# Reshaping a nanobody against a pyridoxamine 5'-phosphate oxidase domain protein

Our target is a pyridoxamine 5'-phosphate oxidase N-terminal domain-containing protein from Actinomycetota: MGLGDEKYVLLTTFKRDGTPVATPVWSVALGEREIGFWTSSGSGKAKRLAHTERVTVQPCDARGRTKSGSEPVEATARLVEGAELETIRQAVVTKYGFMTKVTKALGTLGGIVKRKRIPYGDRGVVVTLPE

Our starting binder is this nanobody: QVQLQESGGGLVQPGGSLRLSCIASGRSVDDFDPGWFRQVPGKERTFVSGIFIGYNLLYYVNSVKGRFTISRDRAKNTVYLQMNSLKPEDTAVYYCAAQDEYGEYKYWGQGTQVTVSS

Modelled complex:
């Protein structure tokens, strides 16, 4: 079972000083060694990817708890938009269905409360796994 | 609030070992995510290792993976960094740090010098 088949993946992005920041994300298969998910262009992970492509990924539960015996897999990630983003959106809606509507509603409300209009899911992330 | 105090640094030959200790007060070591950073004079402080309790995750920068081990001792309220197979490039001041509730390393110790030299 590949990482694209997992319900959640713990994605780690890195600050400039090397500090890891781990967040659980949805995961969809995009190709032989590629997985994807969507994010906000205003997210911390999108900001960190602007200065380094390096990430790690590993299976986790909805709270980010890693599976026993799993190890982080070194990978690279890039932000995408346009056609690639729409491919990811379609796959995410297909895989997660109703939850996409729930998370969109919650994300919109959170953005308004912080007095900031933040687009929900306006960027895709393509993670390329090693061979 | 948590207060951190490192100890255990020193001079060691290449291939040797040291164990750094970081005694915490004000908060249990089970209630914050600890990390170790290091700083070479004239360079930025960089991440070495951390524990992310909520994710059940131990993390190591690639240059120390397999050689360094981070751990906690609840009875002594202490975080450790066991450093084996030390190399001259491990020479640095090592800092213990703790994350705040927002996930930022906000609380820092004073540092302990590790020198690896023949």
């Amino acid at each position: 079972m590949g990482l694209g088949d997992e319900k959640y993946v713990l994605l780690t992005t890195f600050k400039r000083d090397g500090t890891p920041v781990a967040t659980p994300v949805w995961s969809v298969a995009l190709g032989e060694r590629e997985i994807g998910f969507w994010t906000s262009s205003g997210s911390g992970k999108a900001k960190r990817l602007a200065h380094t492509e390096r990430v790690t990924v590993q299976p986790c539960d909805a709270r980010g708890r890693t599976k026993s015996g799993s190890e982080p897999v070194e990978a690279t990630a890039r932000l995408v938009e346009g056609a690639e983003l729409e491919t990811i959106r379609q796959a995410v809606v297909t895989k997660y269905g109703f939850m996409t509507k729930v998370t969109k509603a919650l994300g919109t409300l959170g953005g308004i409360v912080k007095r900031k209009r933040i687009p929900y899911g306006d960027r895709g992330v393509v993670v390329t796994l090693p061979e | 609030q948590v207060q951190l105090q490192e100890s255990g640094g020193g001079l060691v030959q290449p291939g040797g070992s040291l164990r750094l200790s970081c005694i915490a007060s004000g908060r249990s070591v089970d209630d914050f995510d600890p990390g170790w950073f290091r700083q070479v004079p004239g360079k930025e402080r960089t991440f070495v290792s951390g524990i992310f309790i909520g994710y059940n995750l131990l993390y190591y920068v690639n240059s120390v993976k397999g050689r360094f081990t981070i751990s906690r001792d609840r009875a002594k309220n202490t975080v450790y960094l066991q450093m084996n197979s030390l190399k001259p490039e491990d020479t640095a001041v090592y800092y213990c740090a703790a994350q705040d509730e927002y996930g930022e390393y906000k609380y820092w110790g004073q540092g302990t010098q590790v020198t690896v030299s023949s």

The site combines target strands, carrying L10, T12, T19, P20 and A22, with loops around D17 and G64 to T66. From the binder's framework, F47 lies against target residues 18 to 20. CDR2 contributes F52, Y55, N56 and Y59, while CDR3 adds Y105 and a salt bridge from E104 to target K15. Numbering is sequential along each chain and follows no antibody scheme.

Every structure and binding outcome we will see is computed, and none is measured.

## Step 1: Y55F/N56D/Y105R

We begin with three substitutions. Binder Y55 rests against target L10, A22, P24 and G64, and hydrogen bonds to the A22 backbone. The backbones of Y55 and N56 both bond to target T66, and Y105 leans on target T19.

The combination ranks lower than the start, which remains our parent sequence, the best design so far. The variant cannot be placed reliably on the target, so we have no new contacts to read. It removes a hydroxyl and adds two charges, but we cannot separate those effects.

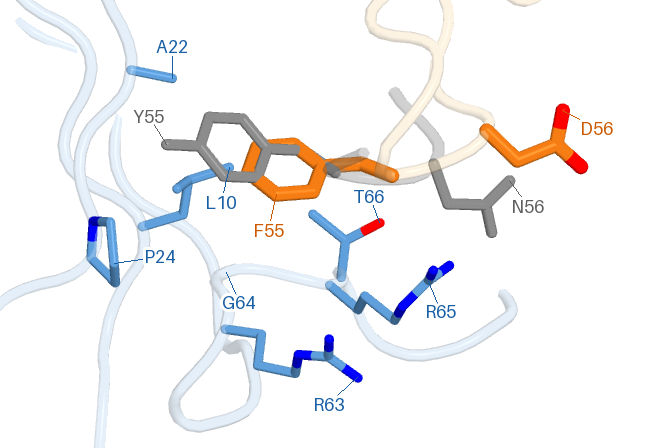
Y55F/N56D is laid onto the earlier pose near target L10, A22, G64 and T66, with old side chains gray, new ones orange and target residues blue. Each close-up shows one of several predicted models, with close polar atoms joined by dashes; the text follows the consensus of the predictions, so the two can differ.

## Step 2: P34M

Next, methionine replaces a CDR1 proline that has no consistent contact with the target.

This is predicted to weaken binding, so P34 stays. Again the pose is uncertain. Proline restricts the backbone, and it may help shape the binding surface from behind.

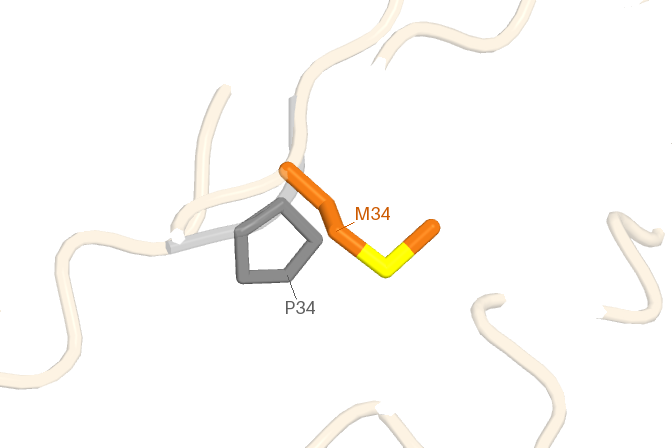
P34M is shown with no target residue close enough to draw.

## Step 3: Q99K

Binder Q99, in CDR3, also has no steady partner on the target. Lysine puts a positive charge there.

The variant ranks far higher and becomes the parent sequence. Yet K99 makes no steady contact either. Elsewhere, binder F52 now reaches target A22, and binder Y59 leaves target P72. These small shifts do not explain so large a gain, which may be indirect.

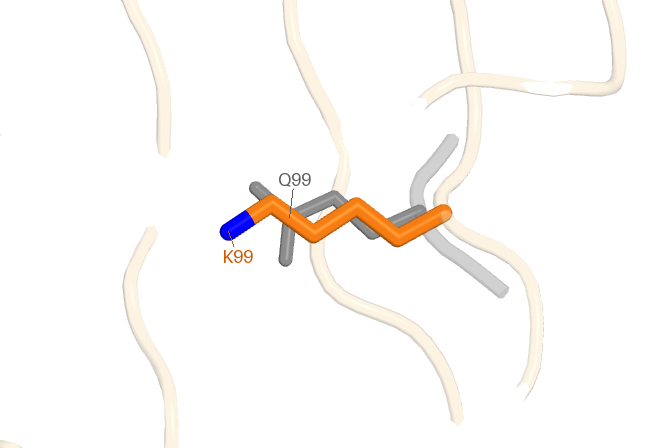
Q99K is shown without target residues, as none is near enough.

## Step 4: L57V

In CDR2, L57 only grazes target L10, Q58 and T66. Valine is shorter and branches nearer the backbone.

The substitution is predicted to stabilize the complex, and we carry it forward. V57 grazes the same residues, but other contacts shift. Binder Y59 moves its hydrogen bond from target T56 to T12 and leaves F14. In the framework, N62 gains a hydrogen bond to target R54, and K65 a salt bridge with target E74. Perhaps the smaller side chain lets this face settle differently against the strands.

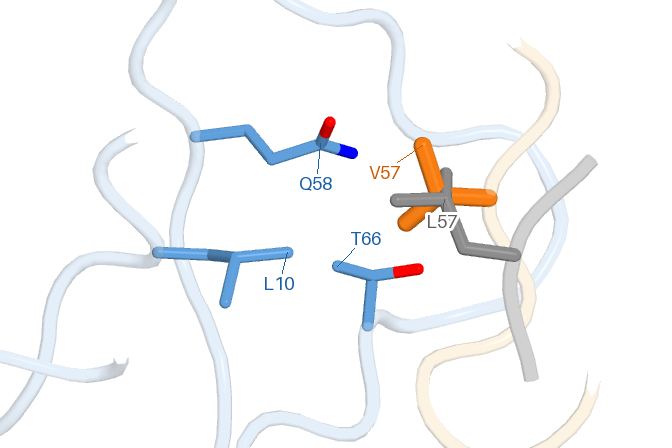
L57V appears beside target L10, Q58 and T66.

## Step 5: F32Y/G54S/V57L

Here leucine returns to position 57, where valine lightly touches the target, and two hydroxyls are added. F32 in CDR1 has no regular contact, and G54 in CDR2 just brushes target R65.

Together they rank lower, and the parent sequence stands. Y32 and S54 find no new partners, while L57 grazes target L10, Q58 and P72. Binder Y59 even regains target F14, T56 and P72, so extra contacts need not mean a better design. Step 4 makes leucine a suspect, although it is not isolated here.

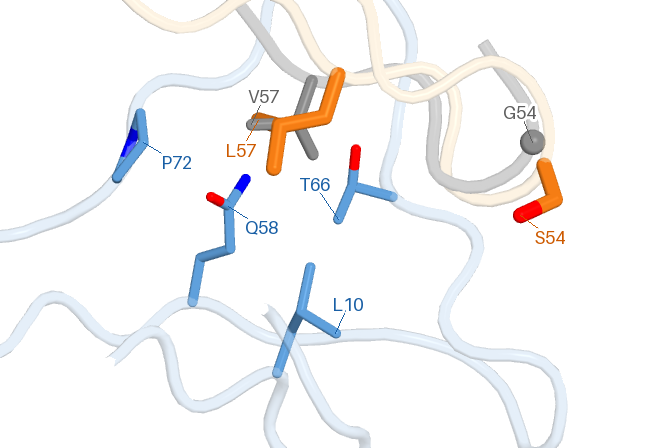
G54S/V57L is drawn with target L10, Q58, T66 and P72.

## Step 6: F52Y/Y55H/L58I

All three positions lie in CDR2. F52 sits against target P20 and A22. Y55 now contacts target L10, A22, R63 and G64, still bonding to A22 and T66. L58 has no steady contact.

This set is predicted to strengthen binding and gives us a new parent sequence. Y52 leaves target A22 but stays on P20, adding a hydrogen bond to its backbone. H55 loses target R63, trades the A22 backbone bond for one to G64, and keeps the bonds to T66. I58 remains unengaged. A ring that both covers proline and bonds to its backbone plausibly helps, but the credit belongs to the set.

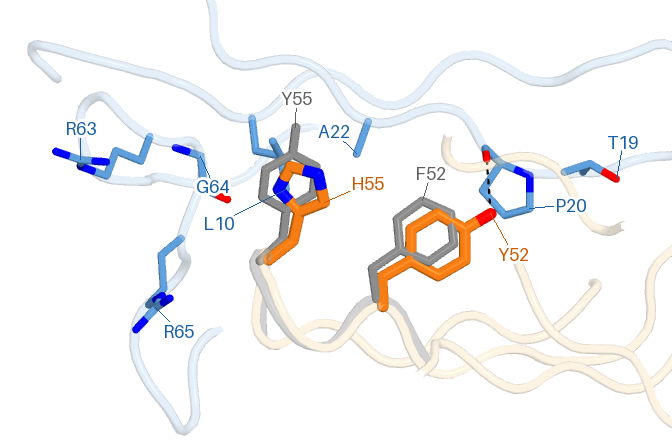
F52Y/Y55H is shown among target L10, P20, A22 and G64.

## Step 7: H55Q

Binder H55, with its bond to the target G64 backbone, now becomes glutamine, also polar but more flexible.

The ranking hardly moves, and we keep histidine. Q55 loses that bond but retains the packing against target L10, A22 and G64 and the backbone bonds to T66. This suggests that neither the ring nor the G64 bond is essential.

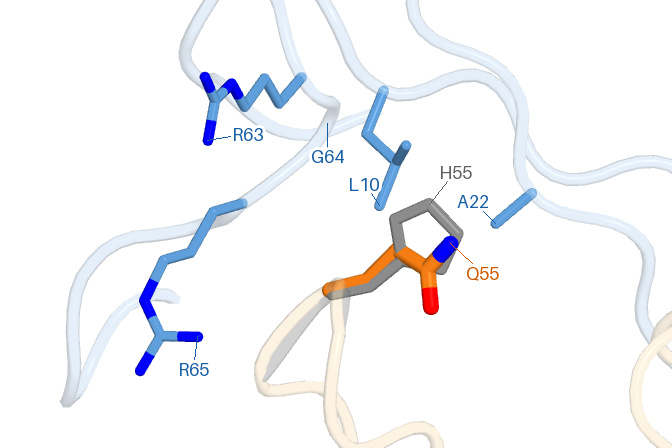
H55Q appears with target L10, A22 and R63 to R65.

## Step 8: G54R

Binder G54 only skims target R65. Arginine puts a long, positive side chain where there was none.

Predicted binding is essentially unchanged, so glycine stays. The new arginine also just skims R65, and presumably has room to avoid the like charge.

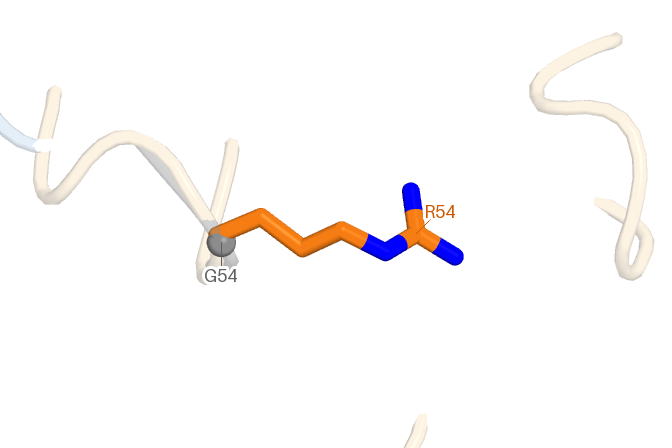
G54R is shown with no target residue within drawing range.

## Step 9: Y52N

Binder Y52 covers target P20 and bonds to its backbone. Asparagine can also hydrogen bond, but is shorter and has no ring.

The change is predicted to destabilize the complex, and we set it aside. N52 makes no lasting contact, and binder N56 loses a hydrogen bond to the target T66 backbone. Asparagine probably cannot span the gap to P20.

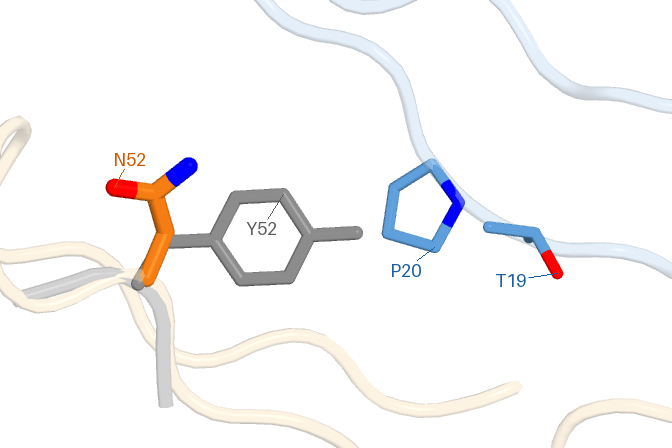
Y52N is drawn beside target T19 and P20.

## Step 10: Y59I

Binder Y59 lies against target T12 and P20 and hydrogen bonds to T12. Isoleucine offers a branched hydrocarbon instead.

This variant ranks far lower and is dropped. I59 still touches P20, but both interactions with T12 disappear. Tyrosine's reach and hydroxyl seem to let it join these two parts of the site.

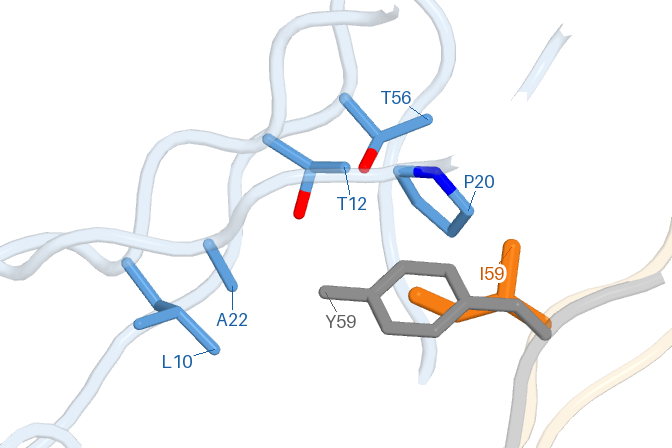
Y59I appears with target L10, T12, P20, A22 and T56.

## Step 11: G54A

We return to binder G54, at the fringe of target R65, and add a methyl group.

The result is about level with the parent sequence, which we retain. A54 has the same marginal contact. With alanine and arginine both tolerated, this position appears to contribute little.

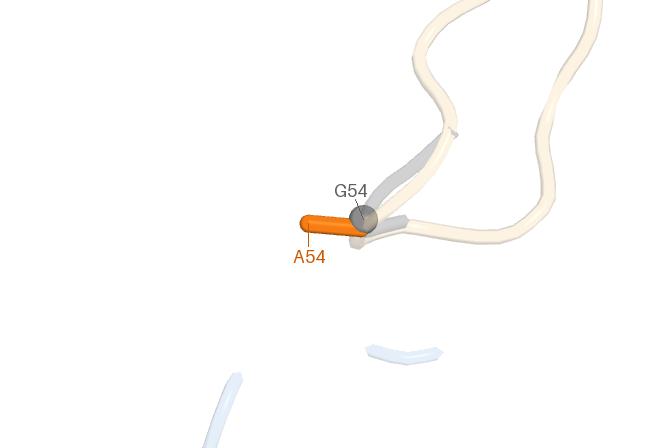
G54A is shown with no target residue near enough to include.

## Step 12: Y59V

Now valine, small and hydrophobic, replaces the binder tyrosine that spans target T12 and P20.

Binding is predicted to weaken sharply, so Y59 stays. No dependable pose emerges, and we can only infer that valine is too short to do the same job.

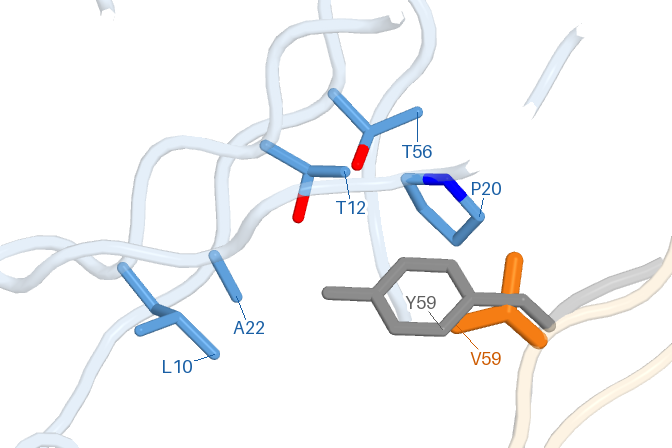
Y59V is drawn with target L10, T12, P20, A22 and T56.

## Step 13: Y59L

Leucine takes the same place against target T12 and P20. It branches one carbon farther out than isoleucine or valine.

It ranks lower than the parent sequence and is not kept, though the drop is smaller than for those two. L59 holds P20 and loses T12, while binder H55 gains a bond to the target A22 backbone. That bond, or leucine's shape, may soften the loss.

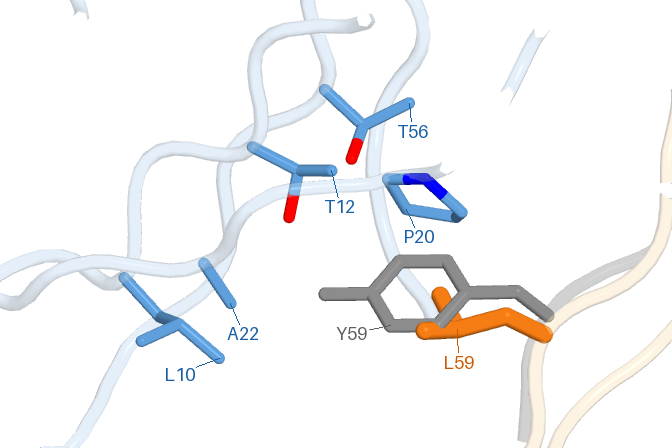
Y59L is shown near target L10, T12, P20, A22 and T56.

## Step 14: Y59T

Binder Y59 presents a hydroxyl to target T12. Threonine carries one too, on a side chain the size of valine.

The substitution is predicted to destabilize the complex greatly, and we discard it. Its placement is too uncertain to assign contacts. A hydroxyl so near the backbone probably cannot stand in for one at the tip of a ring.

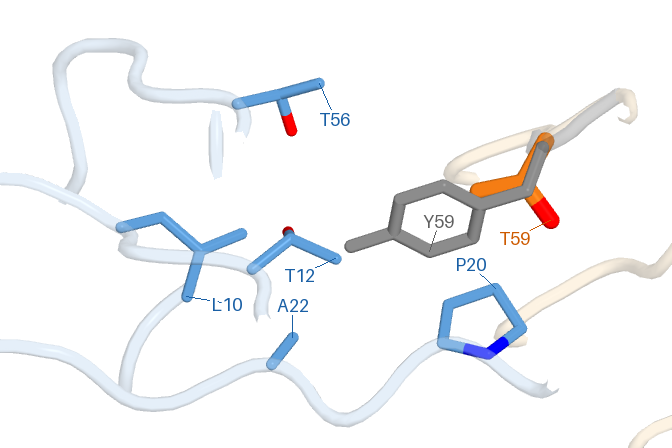
Y59T is laid onto the earlier pose beside target L10, T12, P20, A22 and T56.

## Step 15: Y52I

Isoleucine replaces binder Y52, the ring that rests on target P20 and bonds to its backbone.

The design ranks far lower, leaving the parent sequence in place. I52 has no steady contact, binder H55 loses target A22, and binder N56 loses a bond to the target T66 backbone. Phenylalanine and tyrosine both reach P20, whereas asparagine and isoleucine do not, so aromatic size and shape likely matter more than hydrophobicity alone.

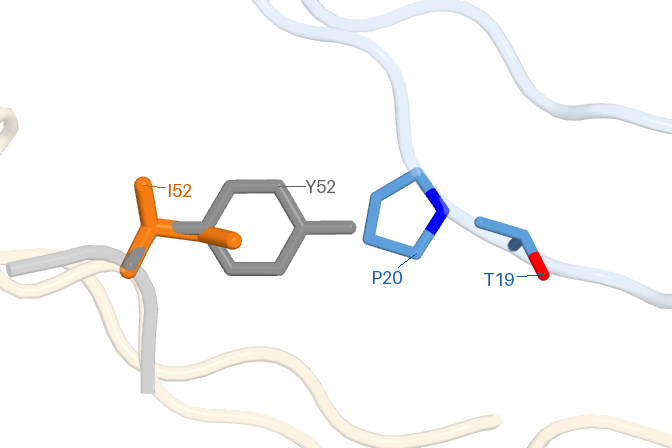
Y52I appears next to target T19 and P20.

## The design with F52Y/Y55H/L57V/L58I/Q99K

Our best design comes from step 6, ranks far higher than the start, and has a confidently predicted interface: QVQLQESGGGLVQPGGSLRLSCIASGRSVDDFDPGWFRQVPGKERTFVSGIYIGHNVIYYVNSVKGRFTISRDRAKNTVYLQMNSLKPEDTAVYYCAAKDEYGEYKYWGQGTQVTVSS

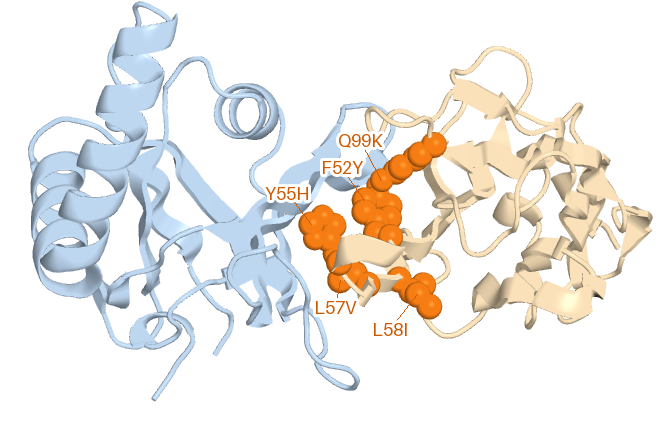
The final complex shows the target in pale blue and the binder in pale orange, with side chains that differ from the start as orange spheres.

So what does this target want? The predictions favor long aromatic side chains around target P20: tyrosine at binder position 59, bonding to target T12, and a ring at 52, where tyrosine also bonds to the P20 backbone. Binder F47 and Y105 complete this patch around target T19.

Binder positions 55 and 56 hold target T66 through their backbones, and histidine or glutamine serves about equally at 55. Valine is preferred to leucine at 57, and lysine strongly to glutamine at 99, for reasons the contacts do not reveal. Polar pairs round out the modelled interface, joining binder E104, K65 and N62 to target K15, E74 and R54, respectively, though none is tested by substitution.

Binder position 54 tolerates alanine or arginine without benefit. The predictions favor keeping P34 over methionine and, above all, avoiding shorter, nonaromatic side chains at 52 and 59.